# Nanobody edits against an HPt domain-containing protein

The target is an HPt domain-containing protein from Bacteria candidate phyla: MDYDLSSLEELFGKDSDDFKDILKSFIVDYDQRYPLLEKAVKERDFEQISKLAHAFKSVVGNFNLQELIEISKKIEYFGKNRILNDEESTLDALFIQFSEKIKDFRKYIENRYDLK

The starting nanobody, numbered sequentially along its chain: QVQLQESGGGLVQAGGSLRLSCAKSGRGYITQVMGWFRQAPGKEREFVAAIKMSDGKTNYADSVKGRFTILRDKGMNTAYLQMNSLEPEDTAVYYCAAVAIHTRTGQLRLFWGQGTQVTVSS

Here is the predicted structure of the unmutated complex.
Amino acid sequence: MDYDLSSLEELFGKDSDDFKDILKSFIVDYDQRYPLLEKAVKERDFEQISKLAHAFKSVVGNFNLQELIEISKKIEYFGKNRILNDEESTLDALFIQFSEKIKDFRKYIENRYDLK
Amino acid sequence: QVQLQESGGGLVQAGGSLRLSCAKSGRGYITQVMGWFRQAPGKEREFVAAIKMSDGKTNYADSVKGRFTILRDKGMNTAYLQMNSLEPEDTAVYYCAAVAIHTRTGQLRLFWGQGTQVTVSS
Repeated sequence: MDYDLSSLEELFGKDSDDFKDILKSFIVDYDQRYPLLEKAVKERDFEQISKLAHAFKSVVGNFNLQELIEISKKIEYFGKNRILNDEESTLDALFIQFSEKIKDFRKYIENRYDLK
Repeated sequence: QVQLQESGGGLVQAGGSLRLSCAKSGRGYITQVMGWFRQAPGKEREFVAAIKMSDGKTNYADSVKGRFTILRDKGMNTAYLQMNSLEPEDTAVYYCAAVAIHTRTGQLRLFWGQGTQVTVSS
């Protein structure tokens, strides 16, 4: 799966330590917040669902990850309105999609930029 | 609310010069990098130049090296693009971009300006 990080790479320079530090900061934030969102969804903690989805929306927006932005918006909306499903989706289905895509992005940046 | 405002665009003859400015307004973010992209009609947006606000390190696209200079102000909220030896191929909308960190949360944001037109006539 290909991601377009070109604007950030070009702004910082191709092999910039600063750019790698930004990506490492994402990984640290992901490792802290992802398990909390997973738990919030399992427990139907709608307040935490909305807060954590909002935070992820902002973070993935920095990387222009359009699919993750839209999924995060929907999860946030479901949290704010205490919704388990609507005519198009369920909260569990949205979270499965979110989980798959965010994990893929984390793996992608870790491997591409050698952040291990 | 953080906003980026470009200025300095306009019409210039080939061989001429222009200086673009980009001012970041609003509170709550510390700017890390400012830069410029451009988009000509029918083409994709392309990188032009960037400057790291802390140490002044610069980065340029090959197409503008030696002709364009990116500068920053002491306040770390404004970047300038000095464009010399302009060619018709430099005609584009020029967009300012900034990467900044939220002072309270540490969260990174990428901001974009609305663009300023540069037209280079032959």

All structures and binding effects here are computed, and only experiments could confirm them.

## V33A, L108R and L110M

The binder's Val33, in CDR1, rests against target Leu11 and Phe12. In CDR3, Leu108 meets target Ile22 and hydrogen-bonds through its backbone to Asn62, while Leu110 touches target Leu8. Compared with the starting baseline, these edits are predicted to reduce affinity. The mutant has no reliable placement, perhaps because three nonpolar contacts are disturbed at once.

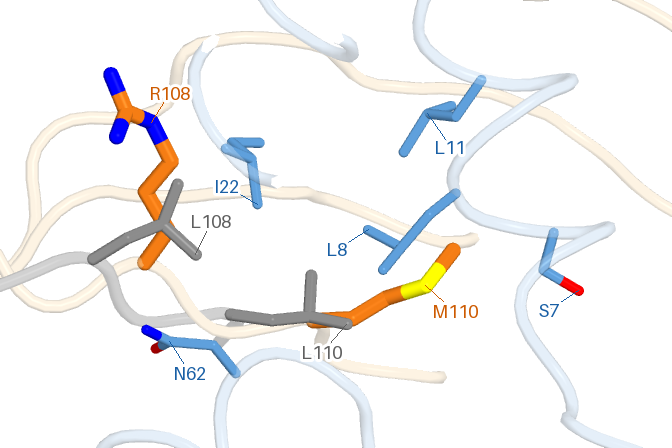
L108R and L110M near target Leu8, Ile22 and Asn62, with old side chains gray, new ones orange and target residues blue. Dashes in these pictures mark polar contacts in a single prediction; the text goes by what most predictions agree on, which may be fewer bonds.

## V33L and Q107R

Binder Val33 touches target Leu11 and Phe12, and Gln107 in CDR3 hydrogen-bonds to target Ser58. With both edits in place, predicted binding rises, and this mutant becomes the baseline. Leu33 keeps the same partners and Arg107 forms a salt bridge with target Asp29, though binder Ala50 loosens from Leu11. The larger nonpolar side chain, the charge pair or both could be responsible.

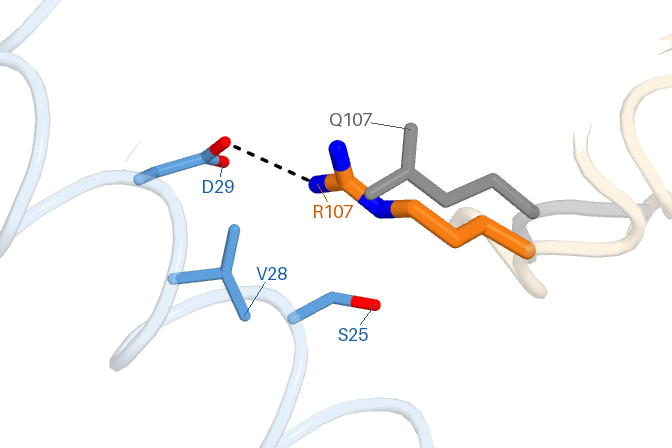
Q107R beside target Ser25, Val28 and Asp29, with the old binder laid onto the new pose.

## A50Q, V99W and L108F

Binder Ala50, in CDR2, grazes target Leu11, and Val99, in CDR3, meets Phe12. Leu108 now lies along target Asp18, Asp21 and Ile22, its backbone bonded to Ser25. Put simply, these edits make the modelled binder stick much less tightly. No dependable pose emerges; three larger side chains may crowd the interface.

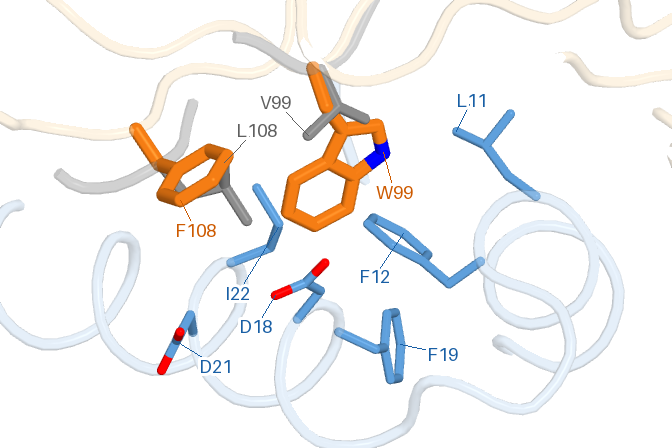
L108F and V99W on the earlier pose, near target Phe12, Asp18 and Ile22.

## L108I, R109F and L110E

Binder Leu108 and Leu110 both contact target Ile22, which Arg109 only brushes. Leu110 also meets target Leu8 and makes a backbone hydrogen bond to Asn62. In the prediction, these edits seem to diminish affinity sharply. The binding mode is unresolved, but a carboxylate at 110 would plausibly be costly among nonpolar neighbors.

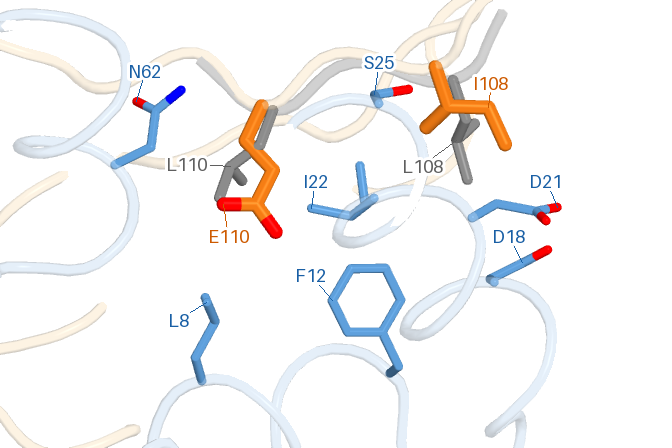
L108I and L110E on the earlier pose, near target Leu8, Ile22 and Asn62.

## T103P, G106R and R107Q

In the binder's CDR3, Thr103 and Gly106 have no lasting target contact, while Arg107 pairs with target Asp29. These edits are predicted to roughly preserve affinity, and the baseline stands. Pro103 and Arg106 also stay clear of the target. Gln107 touches and hydrogen-bonds to target Ser25, which may offset the lost salt bridge.

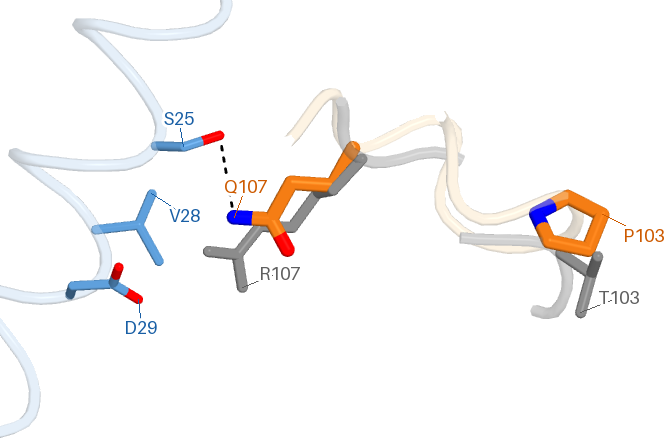
R107Q and T103P, with target Ser25, Val28 and Asp29.

## G35F, L108Q and R109Q

Binder Gly35, in CDR1, lies just within reach of target Leu11; Leu108 covers Ile22, and Arg109 skims it. With these edits in place, computed binding falls steeply. The mutant cannot be placed with confidence. A ring may not fit where glycine sat, and glutamine makes position 108 more polar.

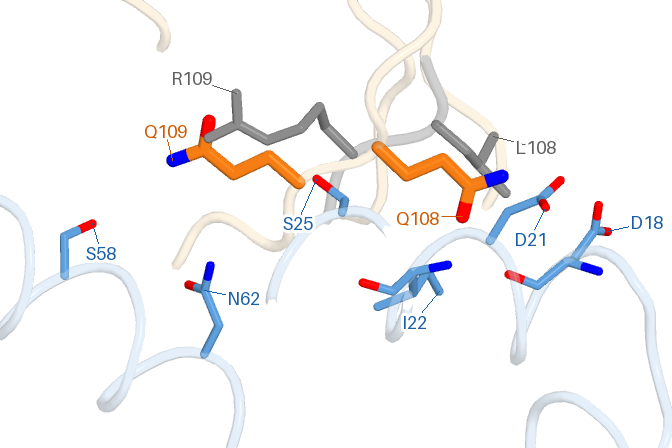
L108Q and R109Q near target Asp21, Ile22 and Ser25.

## G35R, V99S and L110D

Binder Gly35, Val99 and Leu110 face the target's nonpolar patch, at Leu11, Phe12 and Leu8 respectively. The edits are expected to make the binder stick far less tightly. No trustworthy pose results, probably because burying charged and polar groups here would strip them of water without supplying partners.

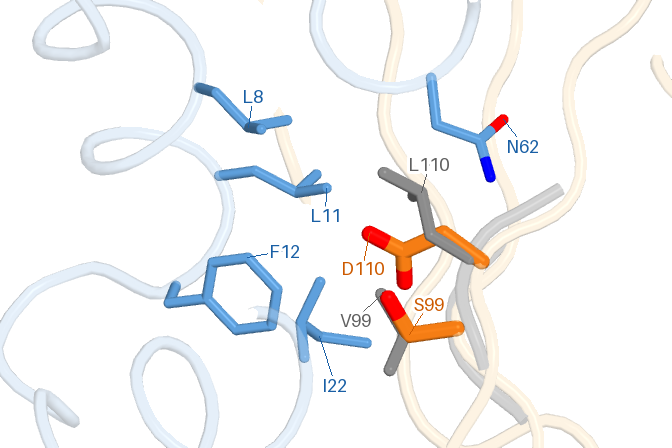
L110D and V99S on the earlier pose, near target Leu8, Phe12 and Ile22.

## V99F, L108M and L110T

Binder Val99 meets target Phe12, while Leu108 and Leu110 share target Ile22. Together the edits seem to diminish predicted affinity. The pose shifts: Phe99 reaches target Leu8 as well as Phe12, Met108 meets Ile22 and Asn62, and Thr110 only skims Leu8 and Leu11. Binder Lys52 gains a salt bridge to target Asp18, but framework Phe37 and Phe47 lose their hold on Leu8 and Leu11. The new contacts apparently fail to repay those losses.

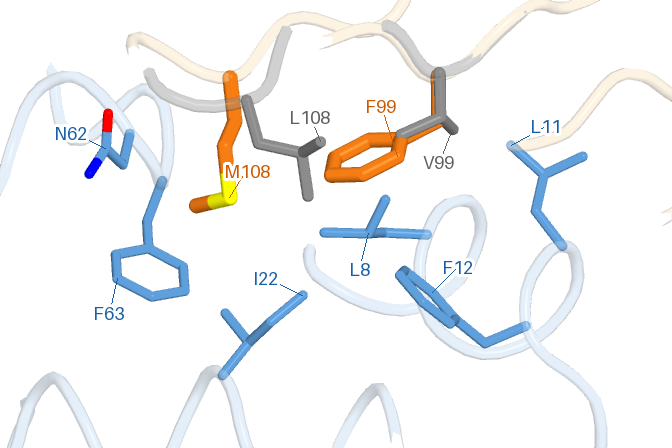
L108M and V99F near target Leu8, Phe12 and Ile22, with the old binder laid onto the new pose.

## L33M and L108D

Binder Leu33 spans target Leu11 and Phe12, and Leu108 lies beside target Asp18, Asp21 and Ile22. Against the baseline, the pair is predicted to reduce affinity. Met33 keeps only Phe12. Asp108 retains Ile22 and the backbone bond to Ser25 but brings its charge close to Asp21, so repulsion likely contributes.

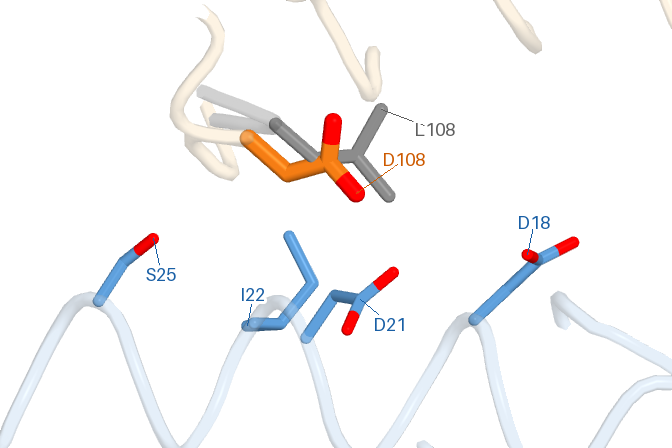
L108D among target Asp18, Asp21, Ile22 and Ser25.

## L33R, G106R and L108M

Binder Leu33 makes only nonpolar contacts, with target Leu11 and Phe12; Gly106 has no steady partner, and Leu108 covers target Ile22. With these edits in place, predicted binding rises, giving a new baseline.

Arg33 still touches Leu11 and Phe12, hydrogen-bonds to their backbones, and forms salt bridges with target Asp15 and Asp18. Arginine suits such a border, since its hydrocarbon stem can cover nonpolar surface while its tip reaches acids. Elsewhere, binder Lys52 pairs with Asp15, and Ala50 and Val99 gain contact with Leu11. Met108 keeps leucine's contacts and Arg106 makes none, so Arg33 is the likeliest contributor, though it is not tested alone.

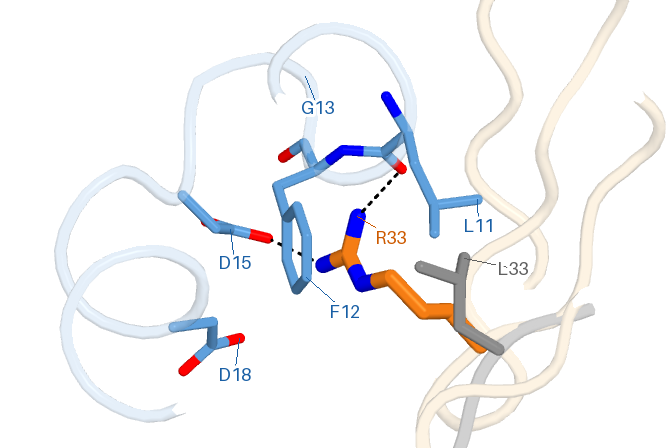
L33R with target Leu11, Phe12, Asp15 and Asp18.

## R33H, R107G and R109K

Binder Arg33 bridges to target Asp15 and Asp18. In this baseline both Arg107 and Arg109 pair with target Asp29, and Arg107 also engages Ser25 and Val28. The edits make the modelled binder stick much less tightly. In a shifted pose, His33 keeps Phe12 and a bond to the Leu11 backbone, while Gly107 and Lys109 merely brush target Asn62. Losing the salt bridges of all three arginines is a likely cause.

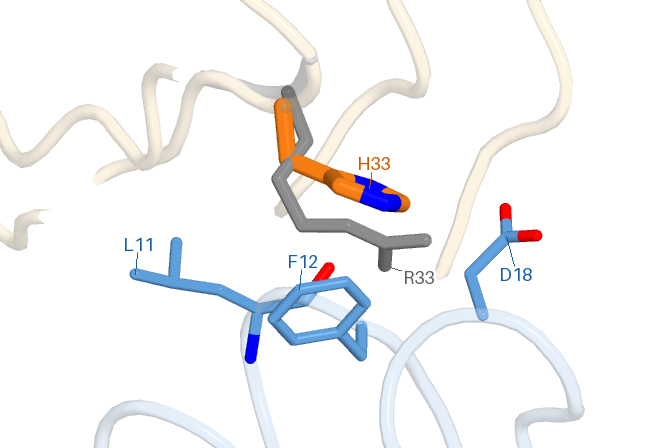
R33H near target Leu11, Phe12 and Asp18, with the old binder laid onto the new pose.

## M108V and L110G

Binder Met108 lies along target Asp18, Asp21 and Ile22, and Leu110 against Leu8, Ile22 and Asn62. The pair seems to diminish computed affinity greatly. No convincing pose forms; shortening both side chains probably leaves Ile22 and its surroundings poorly covered.

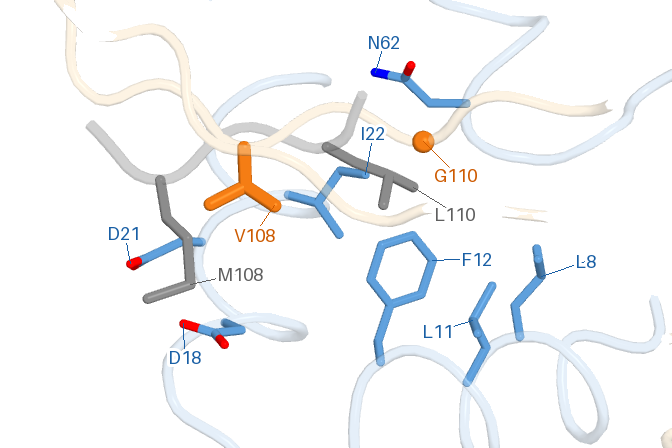
M108V and L110G near target Leu8, Asp21 and Ile22.

## N59S, M108Y and R109N

Binder Asn59, in CDR2, hydrogen-bonds to the backbone of target Glu10. Met108 covers target Ile22, and Arg109 pairs with Asp29. These edits are predicted to reduce affinity severely. Tyr108 keeps methionine's contacts, but Ser59 and Asn109 lose their polar links, and binder Arg33 lets go of target Leu11. The cost may be spread over several sites.

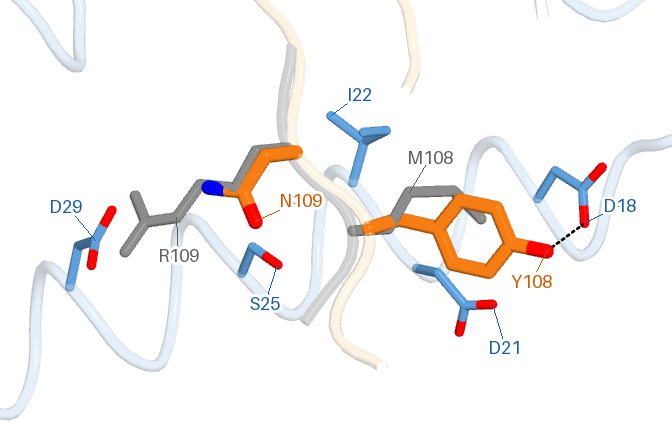
M108Y and R109N near target Ile22, Ser25 and Asp29.

## G35L, M108F and L110Y

Binder Gly35 grazes target Leu11, while Met108 and Leu110 flank target Ile22. With these edits in place, predicted binding falls a long way. The mutant finds no reliable pose, suggesting that added bulk can hurt even when it is largely hydrophobic.

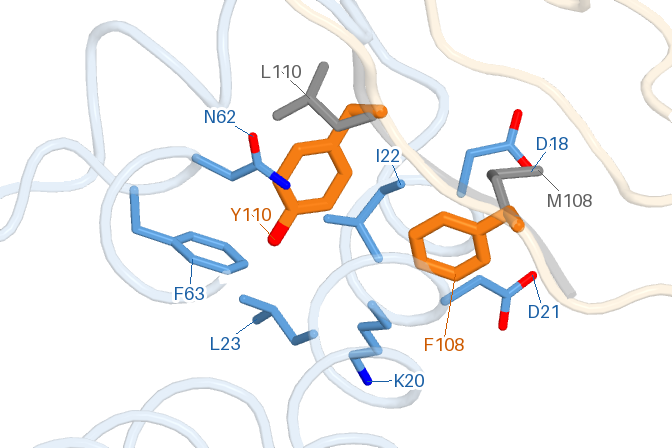
M108F and L110Y on the earlier pose, near target Asp21, Ile22 and Asn62.

## G35V, A50K and N59K

Binder Gly35 and Ala50 sit by target Leu11, and Asn59 bonds to the target's Glu10 backbone. The edits are expected to make the binder stick far less tightly. Its placement is uncertain; valine and lysine may take up the room that two small residues left for Leu11.

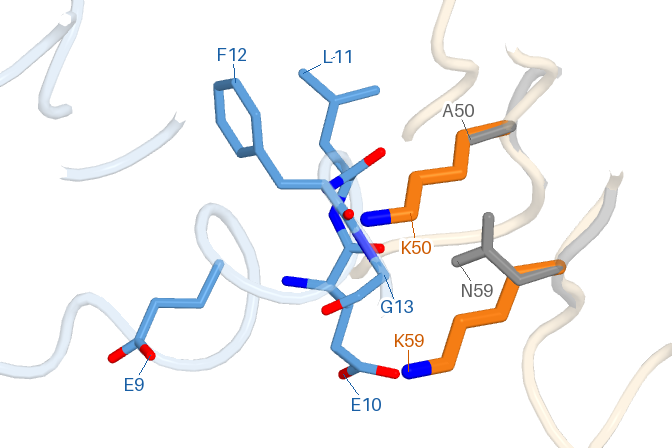
A50K and N59K on the earlier pose, near target Glu10, Leu11 and Phe12.

## R33Q, G35N and L110A

Binder Arg33 holds target Asp15 and Asp18, Gly35 borders Leu11, and Leu110 spans Leu8 and Ile22. These edits seem to diminish modelled affinity sharply. There is no dependable structure, but glutamine cannot form salt bridges and alanine offers little nonpolar surface, so either could contribute, as could crowding at 35.

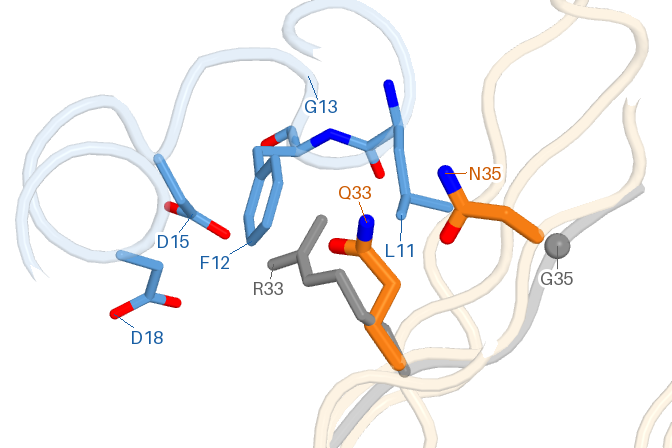
R33Q and G35N on the earlier pose, near target Leu11, Asp15 and Asp18.

## M108L, R109S and L110W

Binder Met108 and Leu110 share target Ile22, and Arg109 pairs with target Asp29. Relative to the baseline, the edits are predicted to reduce affinity greatly. Trp110 meets target Leu8, Asn62 and Phe63 but leaves Ile22, Leu108 trades its backbone bond from Ser25 to Asn62, and Ser109 loses the salt bridge. Binder Arg33 and Phe47 release Leu11, and Lys52 releases Asp15. Since leucine served at 108 in earlier baselines, the bulky tryptophan is a stronger suspect.

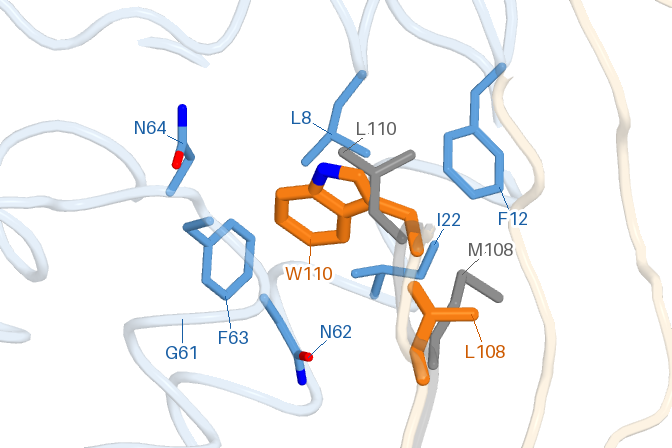
L110W and M108L near target Leu8, Ile22, Asn62 and Phe63, with the old binder laid onto the new pose.

## M53V, A97V and R109N

Binder Met53, in CDR2, has no lasting contact; Ala97, in CDR3, only grazes target Leu11; and Arg109 pairs with target Asp29. With these edits in place, predicted binding rises, and the mutant becomes the baseline.

Val97 settles against Leu11, Val53 stays clear of the target, and Asn109 just brushes Ile22 and Ser25. Binder Trp112 now hydrogen-bonds to target Asn62 itself rather than its backbone, while Arg33 and Leu110 lose backbone-mediated bonds to Leu11 and Asn62. A closer fit around Leu11 may explain the gain, although no edit is isolated. The salt bridge from 109 appears dispensable, so it is unlikely to explain the earlier loss with R109N by itself.

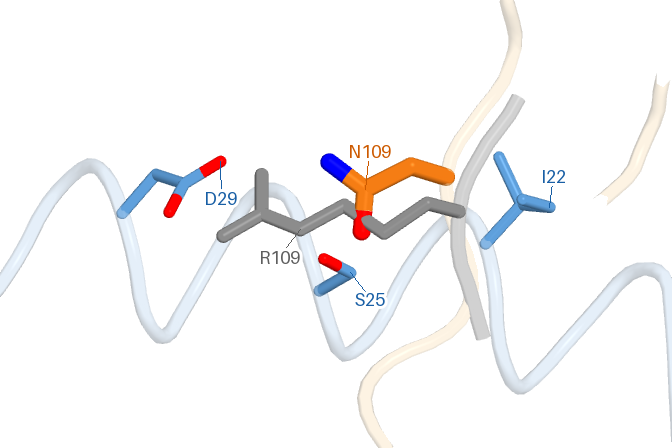
R109N near target Ile22, Ser25 and Asp29.

## N59S and L110N

Binder Asn59 bonds to the backbone of target Glu10, and Leu110 touches target Leu8, Ile22 and Asn62. Put simply, the pair makes the modelled binder stick much less tightly. Ser59 scarcely reaches Glu10. Asn110 bonds to the Asn62 backbone but abandons Leu8 and Ile22, and binder Trp112 loses its hydrogen bond. One new polar link seems a poor exchange for all this.

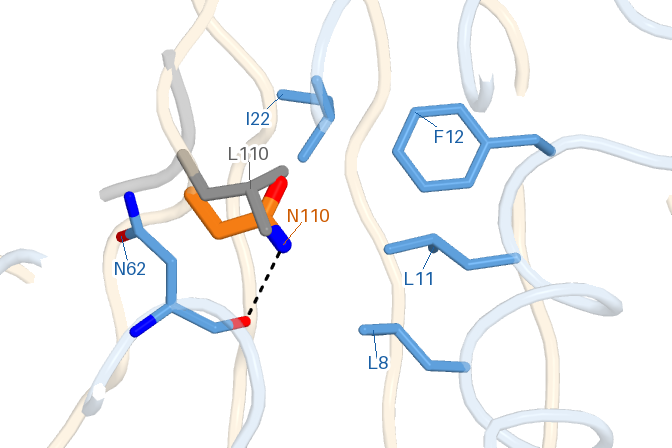
L110N near target Leu8, Ile22 and Asn62.

## The final design

The best design carries V33R, M53V, A97V, G106R, Q107R, L108M and R109N. It is predicted to bind far better than the start, with a confidently modelled interface.

Its sequence: QVQLQESGGGLVQAGGSLRLSCAKSGRGYITQRMGWFRQAPGKEREFVAAIKVSDGKTNYADSVKGRFTILRDKGMNTAYLQMNSLEPEDTAVYYCVAVAIHTRTRRMNLFWGQGTQVTVSS

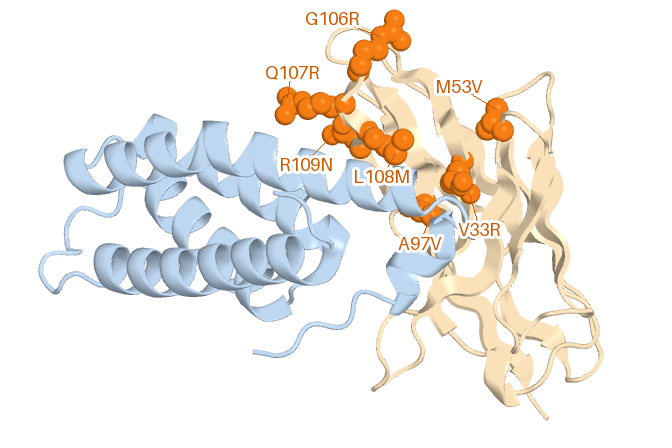
The final complex, with the target pale blue, the binder pale orange and side chains that differ from the start as orange spheres.

## What this target wants from a binder

The predictions favor a snug nonpolar cover over target Leu8, Leu11, Phe12 and Ile22. The binder supplies it with framework Phe37 and Phe47, small Ala50, valines at 97 and 99, methionine or leucine at 108, and leucine at 110.

Around that core, they favor positive charge facing the target's acids: binder Arg33 toward Asp15 and Asp18, Lys52 toward Asp15, and Arg107 toward Asp29, although glutamine at 107 also appears workable. Binder Asn59, Glu44 and Trp112 add hydrogen bonds to the target's Glu10 backbone, Asn64 and Asn62 respectively, and the backbone at 108 bonds to Ser25. Binder positions 53, 103, 106 and 109 look more tolerant.

The predictions disfavor an acid at 108, rings at 99 or 108, and any replacement tried for Gly35, Ala50, Asn59 or Leu110. Because every mutant combines edits, these preferences are inferred from patterns, most strongly the repeated losses when Gly35 or Leu110 changes.